User: The target is the small subunit of bacterial 3-isopropylmalate dehydratase, an enzyme of leucine biosynthesis. What site does this 63-residue minibinder cover?

Target: MIEGKAIILGNNIDTDQIYPGKYLPITDPVEMAPHALEGLAEDYSEKLKGAIIIAGKNFGCGSSREQAAISLKYAGVNAIVAESFARIFYRNAINQGILLCQVDKKPKAGDDDIISIDIDNSVIITPSERVNFTPLPPFLLEIINRGGLIEYTRAILTEDE

Starting binder: MLTREEAIKVLERFLEFLEKTNNKKQAKKSASVLREIIFEQYPPDEDVSKIWKKILKELEKIQ

The two are predicted to dock like this:
Amino acid sequence: MIEGKAIILGNNIDTDQIYPGKYLPITDPVEMAPHALEGLAEDYSEKLKGAIIIAGKNFGCGSSREQAAISLKYAGVNAIVAESFARIFYRNAINQGILLCQVDKKPKAGDDDIISIDIDNSVIITPSERVNFTPLPPFLLEIINRGGLIEYTRAILTEDE
Amino acid sequence: MLTREEAIKVLERFLEFLEKTNNKKQAKKSASVLREIIFEQYPPDEDVSKIWKKILKELEKIQ
């Protein structure tokens, strides 16, 4: 069970809105985090710690900017719920260990609502409804549960020692 | 960023997963994502390609 405050976004949230191109020279993920969602609002990153993003179609569209996923991870986002994800953003988020929940329709929720995600039953719980999400492929879910690809590889190499 | 040894190990674990799964659609989705993640860092060498060929073969077997 994952829980967090809702951050409600619309459709077509692109990688420049998530992580503006002027910050691409930054290489330290900790320094990237304050700029998460800065393309939408200046102070947005402070709201992201422990948050659950609820968005519409094509979240992460635009360029193949991996910093978009990195900035959201290090800002402390617990999960992203969306009607669809751009393919490159999806893989970058899996690589970073961010839980992605694809839904047929955007769950009804307002700002500051507490959202719960039951991964085992593939359901998103808002104050007003329960919405099923497409179950993640089990192998990808294991990578996410380990904290991303690097942490996953560390775990499996340790098991073989 | 994965070492060559780490990439091979992840692919071997995925091959083991494929031998036990009965959901071809989910397996194909995982394979597509994993291929992009692994091969983004470097072109596949002989050993990685050999494992990937086994993965494709196992995908074909799943109902």

Model: Two binder helices lie across a mostly helical site. The target's Phe139, Leu140 and Leu149 form a nonpolar middle, with Arg87 and Arg91 at one edge and Glu159, Asp160 and Glu161 at another. All structures and binding effects here are computed, with nothing measured.

Each trial mutates the template, meaning the best binder so far.

User: Is binding better with alanine in place of Arg13?

Model: No, it's predicted to be worse. In the binder's first helix, Arg13 lies against the target's Phe139 and Ile156 and forms salt bridges to Glu159 and Asp160. Alanine only grazes the surface, so losing both reach and charge probably explains the drop.

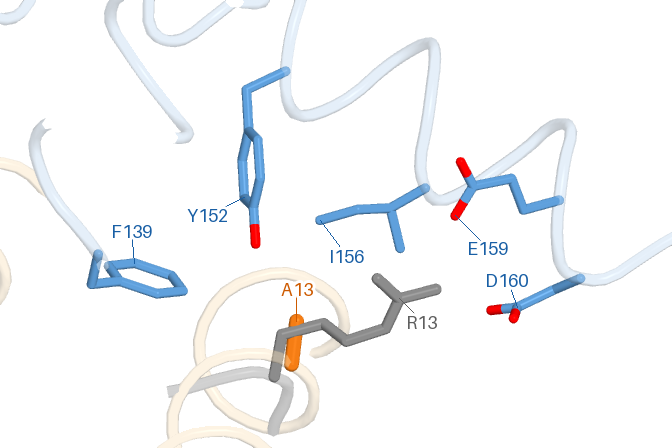
Alanine (orange) in place of Arg13 (gray), with target Phe139, Tyr152, Ile156, Glu159 and Asp160 (blue). Here and below, any dashes link polar atoms that lie close in one sampled model; the text goes by what most predictions agree on, which may be fewer bonds.

User: With methionine in place of Glu6, how well does it bind?

Model: Better than before, by prediction, and this becomes the template. Position 6 keeps the target's Thr153 and trades Leu157 for Ile150, while the binder's Glu5 takes up Leu157. An uncharged, flexible chain plausibly suits this largely nonpolar patch.

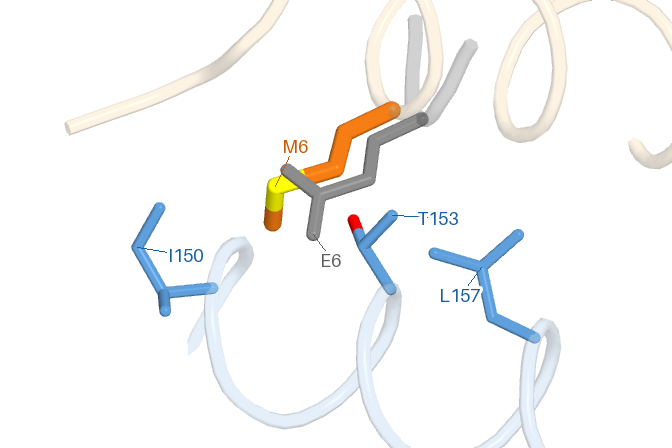
Methionine in place of Glu6, with target Ile150, Thr153 and Leu157.

User: Describe binding with asparagine in place of Lys9 and glutamine in place of Glu40.

Model: It is modelled as far weaker than the template's. Position 9 loses the target's Ile156 and its salt bridge to Asp160, and position 40, in the second helix, lets go of Arg91. Removing a charge pair at each edge likely hurts, though their shares can't be separated.

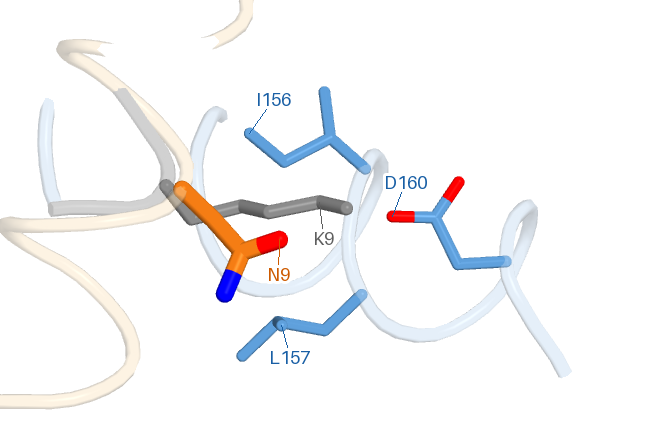
Asparagine in place of Lys9, with target Ile156, Leu157 and Asp160.

User: Would isoleucine in place of Phe14 and proline in place of Glu36 make a stronger or weaker candidate?

Model: Much weaker, the prediction suggests. In the template, Phe14 meets the target's Phe139 and Glu36 pairs with Arg87. The variant can't be placed reliably, so its contacts are unknown. Proline may disrupt the second helix, but either mutation could be responsible.

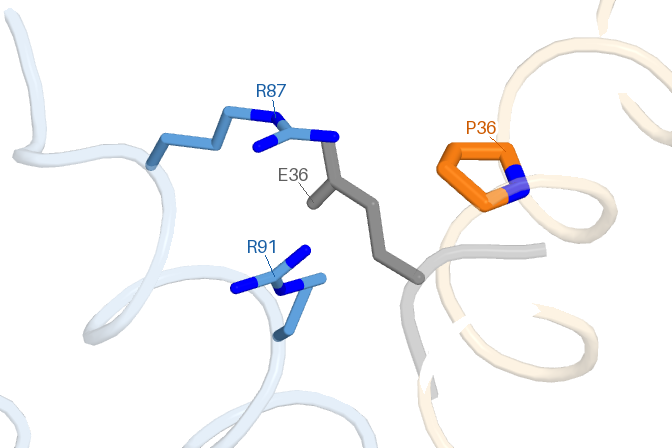
Proline in place of Glu36, with target Arg87 and Arg91.

User: Would methionine in place of both Leu2 and Val33 help or hurt?

Model: It's expected to hurt. In the binder's opening loop, Met2 keeps the target's Leu149 but loses Ile150. Met33 adds Arg87 and Arg91 to valine's partners, Tyr90 and Leu140, yet the binder's Gln26 and Ser30 lose contact. The longer chain may nudge that helix away.

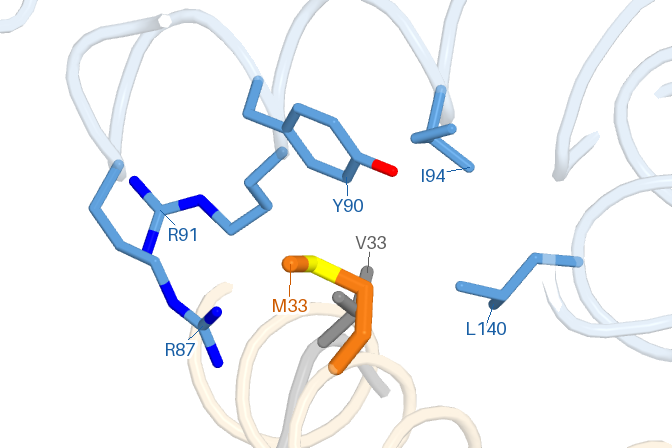
Methionine in place of Val33, with target Arg87, Tyr90, Arg91 and Leu140.

User: Is binding better with glutamate in place of Met6 and alanine in place of Ser30?

Model: Not better; it's predicted to be about unchanged, so the template stays. Position 6 swings back from the target's Ile150 to Leu157, and alanine rests on Leu140 as serine does. Since glutamate alone fares worse than methionine, Ala30 may be compensating.

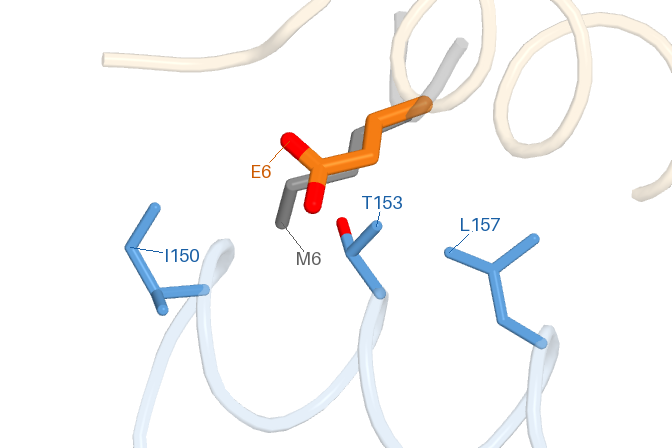
Glutamate in place of Met6, with target Ile150, Thr153 and Leu157.

User: How well does it bind with alanine in place of Phe17?

Model: About as well as before, by prediction, and the mutation isn't kept. This first-helix position gives up the target's Pro138 but retains Phe139, which the binder's Val10 now also reaches. The ring appears dispensable.

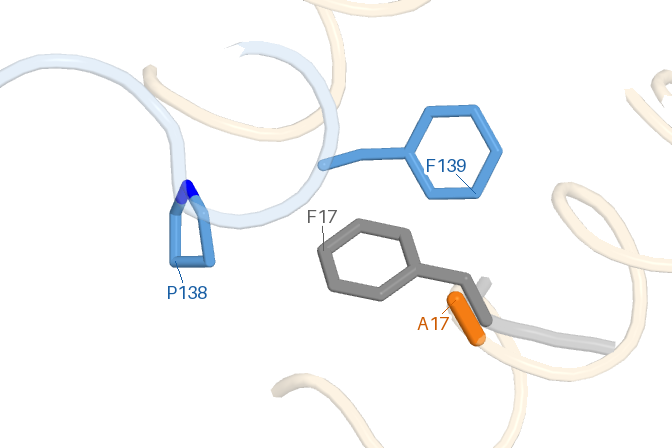
Alanine in place of Phe17, with target Pro138 and Phe139.

User: How does a variant with tyrosine in place of Phe14 and leucine in place of Phe17 compare?

Model: Its computed binding is far weaker than the template's. Both original rings touch the target's Phe139, and changing them together leaves no dependable model of the complex. There are therefore no new contacts to explain the loss.

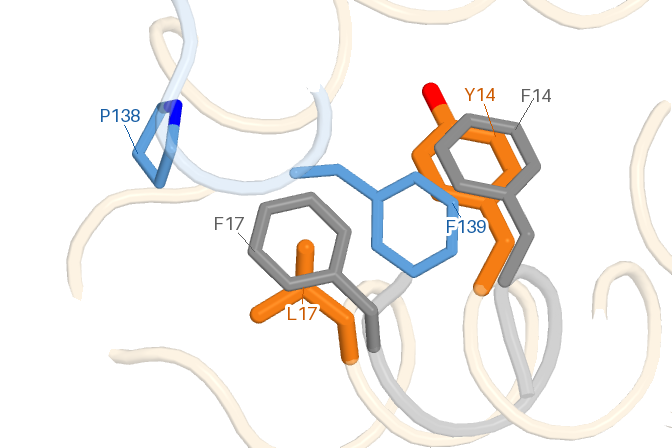
Tyrosine in place of Phe14 and leucine in place of Phe17, with target Pro138 and Phe139.

User: Is the candidate stronger or weaker with leucine in place of Val33?

Model: Much weaker, as modelled. Leucine still meets the target's Tyr90 and Leu140, but contacts shift elsewhere: the binder's Phe17 leaves Pro138, Ser30 leaves Leu140, and Ile37 trades Asn95 for Ile94. Position 33 seems too snug to take extra bulk without reseating the binder.

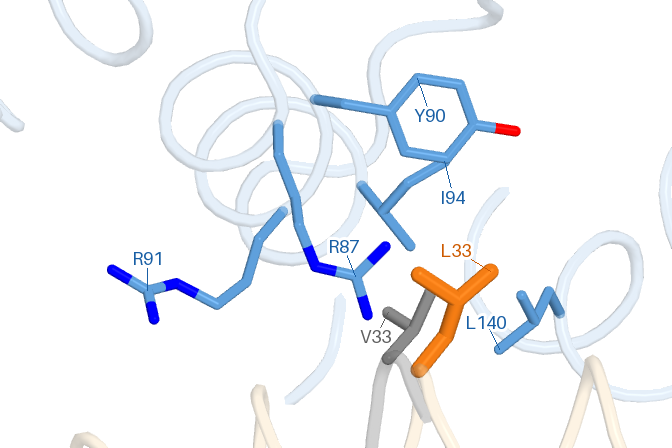
Leucine in place of Val33, with target Tyr90, Ile94 and Leu140.

User: Would lysine in place of Glu5 and valine in place of Ile38 help or hurt?

Model: They're predicted to help greatly, and both join the template. Lys5 keeps the target's Leu157 and adds a salt bridge to Glu161. Val38 settles against Leu149, whereas isoleucine has no steady partner, and the binder's Gln41 gains a hydrogen bond to Asn95. Matching the acidic edge and closer packing could both contribute.

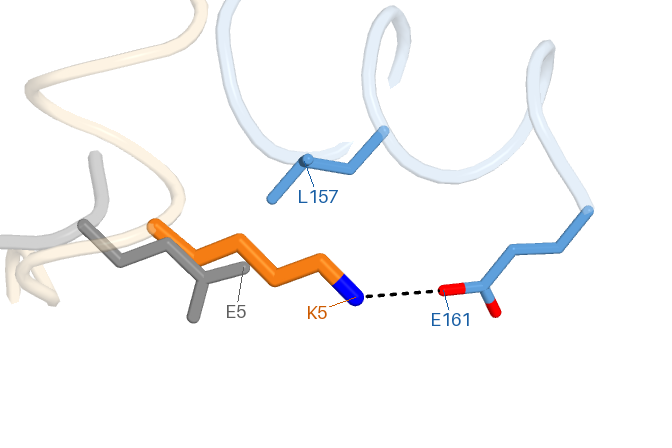
Lysine in place of Glu5, with target Leu157 and Glu161.

User: Is binding better with glutamate in place of Lys29 and alanine in place of Ser30?

Model: Better, yes, by prediction, and both carry forward. In the second helix, Glu29 keeps the target's Pro137 and hydrogen-bonds to Tyr90, which lysine merely leans on. Ala30 offers Leu140 a nonpolar neighbour, and the binder's Ser32 gains a hydrogen bond to Arg87. Neither mutation can take sole credit.

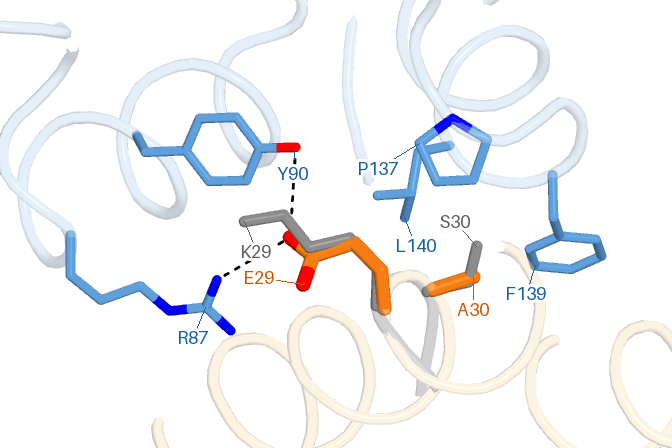
Glutamate in place of Lys29 and alanine in place of Ser30, with target Arg87, Tyr90, Pro137 and Leu140.

User: With phenylalanine in place of Leu34 and leucine in place of Glu36, how well does it bind?

Model: Far less well, the model suggests. Leu36 stays against the target's Arg91 but cannot form the salt bridge to Arg87. Position 34 still touches Phe139, while the binder's Val10 and Arg13 lose it, perhaps crowded out by the new ring.

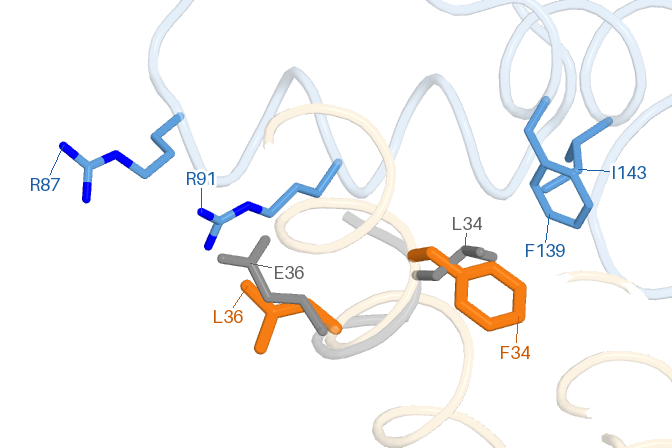
Phenylalanine in place of Leu34 and leucine in place of Glu36, with target Arg87, Arg91 and Phe139.

User: Describe binding with tyrosine in place of Phe14 and leucine in place of Ser32.

Model: It is expected to be weaker than the template's. Leu32 only brushes the target's Arg87, losing serine's hydrogen bond. Tyr14 keeps Phe139 but brings a hydroxyl into nonpolar surroundings. Either could account for the decline.

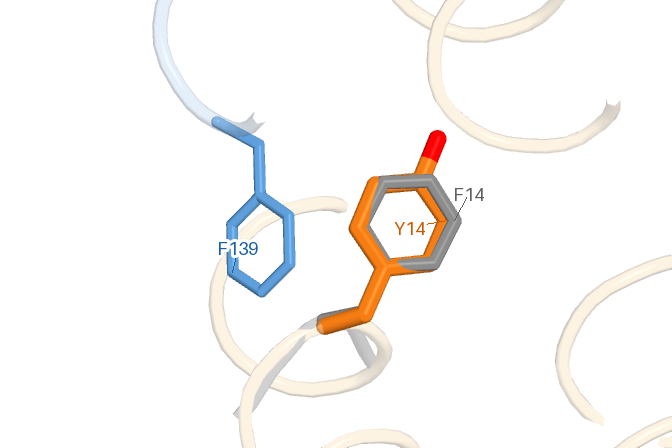
Tyrosine in place of Phe14, with target Phe139.

User: Would tyrosine in place of Lys9 and leucine in place of Gln41 make it stronger or weaker?

Model: Much weaker, by prediction. Tyr9 lies along the target's Tyr152, Thr153 and Ile156 but gives up the Asp160 salt bridge, and Leu41 cannot hydrogen-bond to Asn95. The new packing apparently fails to repay those polar links.

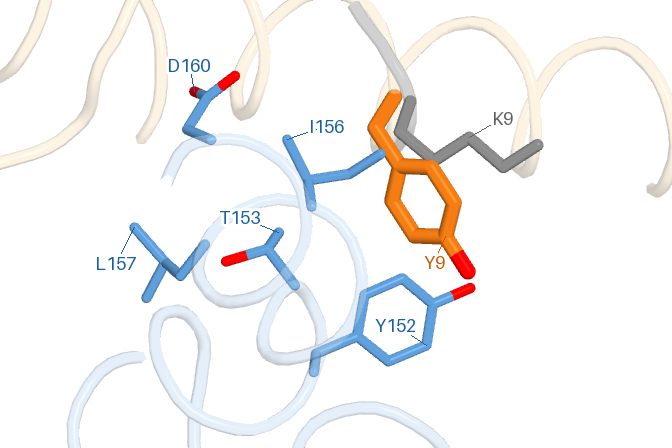
Tyrosine in place of Lys9, with target Tyr152, Thr153, Ile156 and Asp160.

User: Do methionine in place of Leu2 and phenylalanine in place of Glu36 help or hurt?

Model: They hurt the computed interaction. Met2 preserves leucine's contacts with the target's Leu149 and Ile150. Phe36 rests on Arg91 without pairing with Arg87, and the binder's Glu40 loses its bridge to Arg91 too. Leaving both arginines unpaired is the likelier cause.

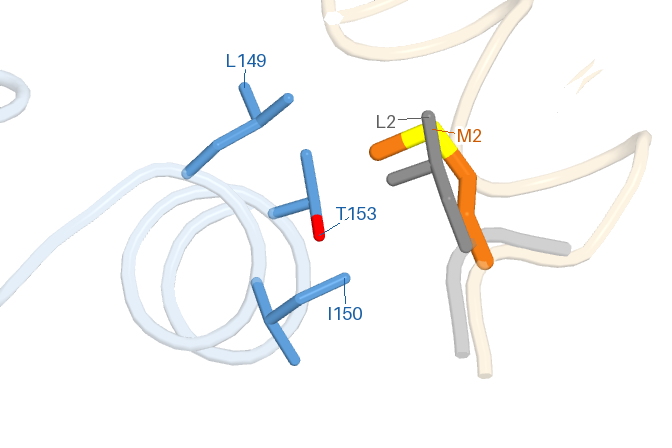
Methionine in place of Leu2, with target Leu149, Ile150 and Thr153.

User: Is binding better with methionine in place of Leu2 and tyrosine in place of Phe17?

Model: No, it's predicted to be about the same, and neither is kept. Met2 again holds the target's Leu149 and Ile150. Tyr17 keeps Phe139, while Pro138 passes to the binder's Gln26. Both positions seem to allow some variation.

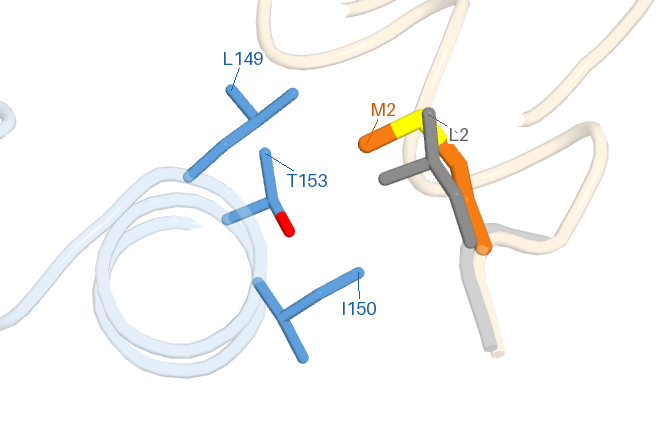
Methionine in place of Leu2, beside target Leu149, Ile150 and Thr153.

User: How well does it bind with proline in place of Met6 and aspartate in place of Glu40?

Model: Less well than before, as modelled. Pro6 loses the target's Ile150 and may strain the first helix. Asp40 keeps the negative charge but seems too short to maintain the salt bridge to Arg91. The binder's Val38 also slips off Leu149.

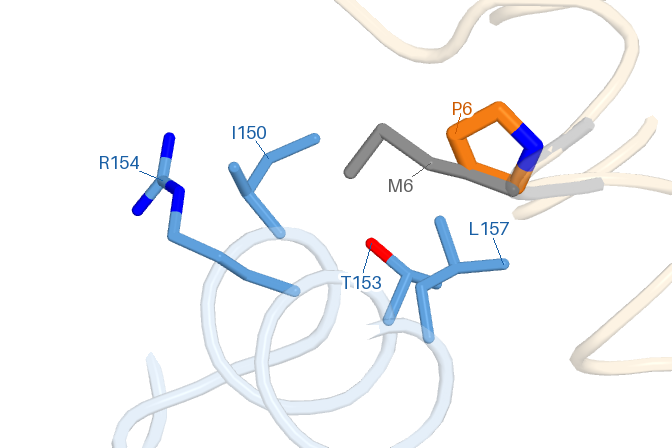
Proline in place of Met6, with target Ile150, Thr153 and Leu157.

User: How does binding compare with glutamine in place of Lys9 and alanine in place of Ile37?

Model: It is predicted to be far weaker than the template's. Gln9 keeps the target's Ile156 and Leu157 but has no charge for Asp160. Ala37 scarcely reaches Arg91, Asn95 and Leu149, which isoleucine sits against, so a gap probably compounds the lost salt bridge.

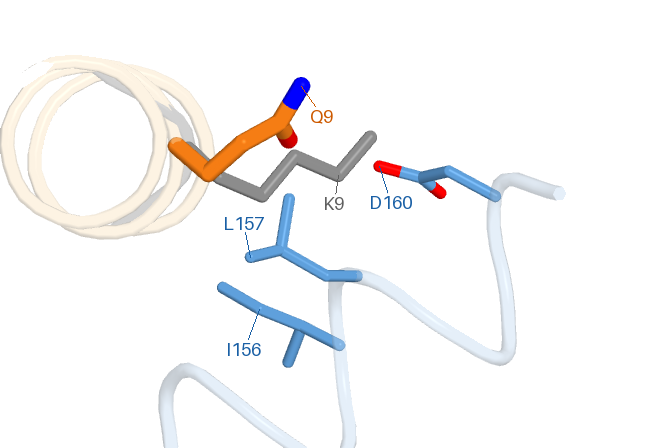
Glutamine in place of Lys9, with target Ile156, Leu157 and Asp160.

User: Would leucine in place of Phe17 and isoleucine in place of Leu34 give a stronger or weaker candidate?

Model: Much weaker, according to the prediction. Both still touch the target's Phe139; Leu17 loses Pro138, Ile34 adds Leu140, and the binder's Arg13 loses its bridge to Asp160. These modest shifts don't fully explain so large a drop.

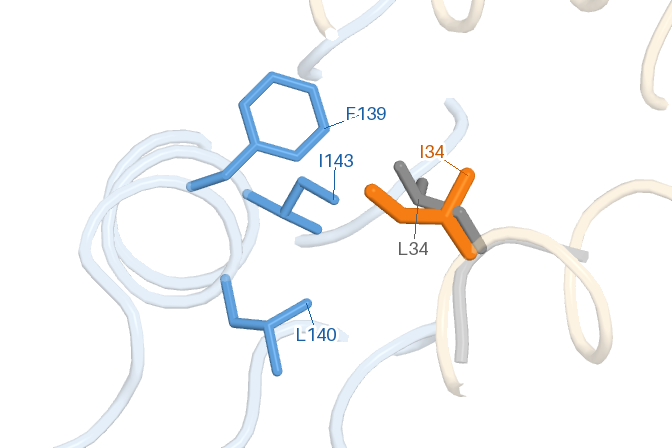
Isoleucine in place of Leu34, with target Phe139, Leu140 and Ile143.

User: Which design is best overall?

Model: The template carrying Lys5, Met6, Glu29, Ala30 and Val38. It is predicted to bind far better than the start, with a confidently modelled interface.

Final binder: MLTRKMAIKVLERFLEFLEKTNNKKQAKEAASVLREIVFEQYPPDEDVSKIWKKILKELEKIQ

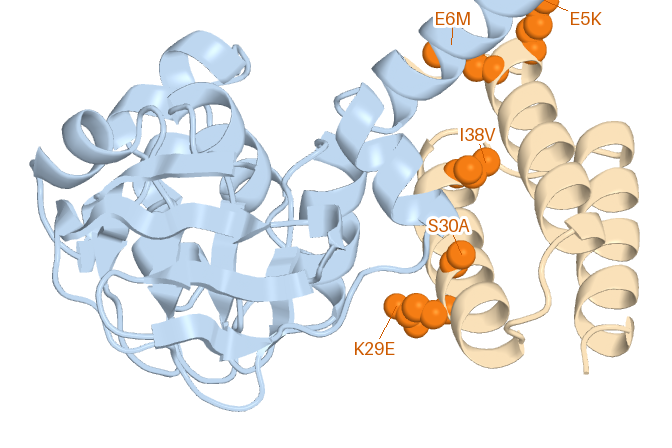
The final complex, with the target pale blue, the binder pale orange and side chains that differ from the start as orange spheres.

User: What does this target want from a binder?

Model: The predictions favor a closely fitted nonpolar middle between complementary charges. The binder's Val10, Phe14 and Leu34 gather around the target's Phe139, small Ala30 and Val33 fit against Leu140, and Met6, Ile37 and Val38 cover the patch around Leu149 and Ile150.

At the edges, they favor long positive side chains at binder positions 5, 9 and 13 for the target's acidic stretch, and glutamates at 36 and 40 for its arginines. The binder's Glu29, Ser32 and Gln41 add hydrogen bonds. Much of this rests on paired mutations, with the most direct evidence for Met6, Arg13 and Val33.

Binder position 17 tolerates alanine or tyrosine, though both variants containing leucine there fare much worse. The predictions argue against enlarging Val33 or removing salt bridges and, less directly, against replacing Phe14 or Leu34, shrinking Ile37, or putting proline in either helix.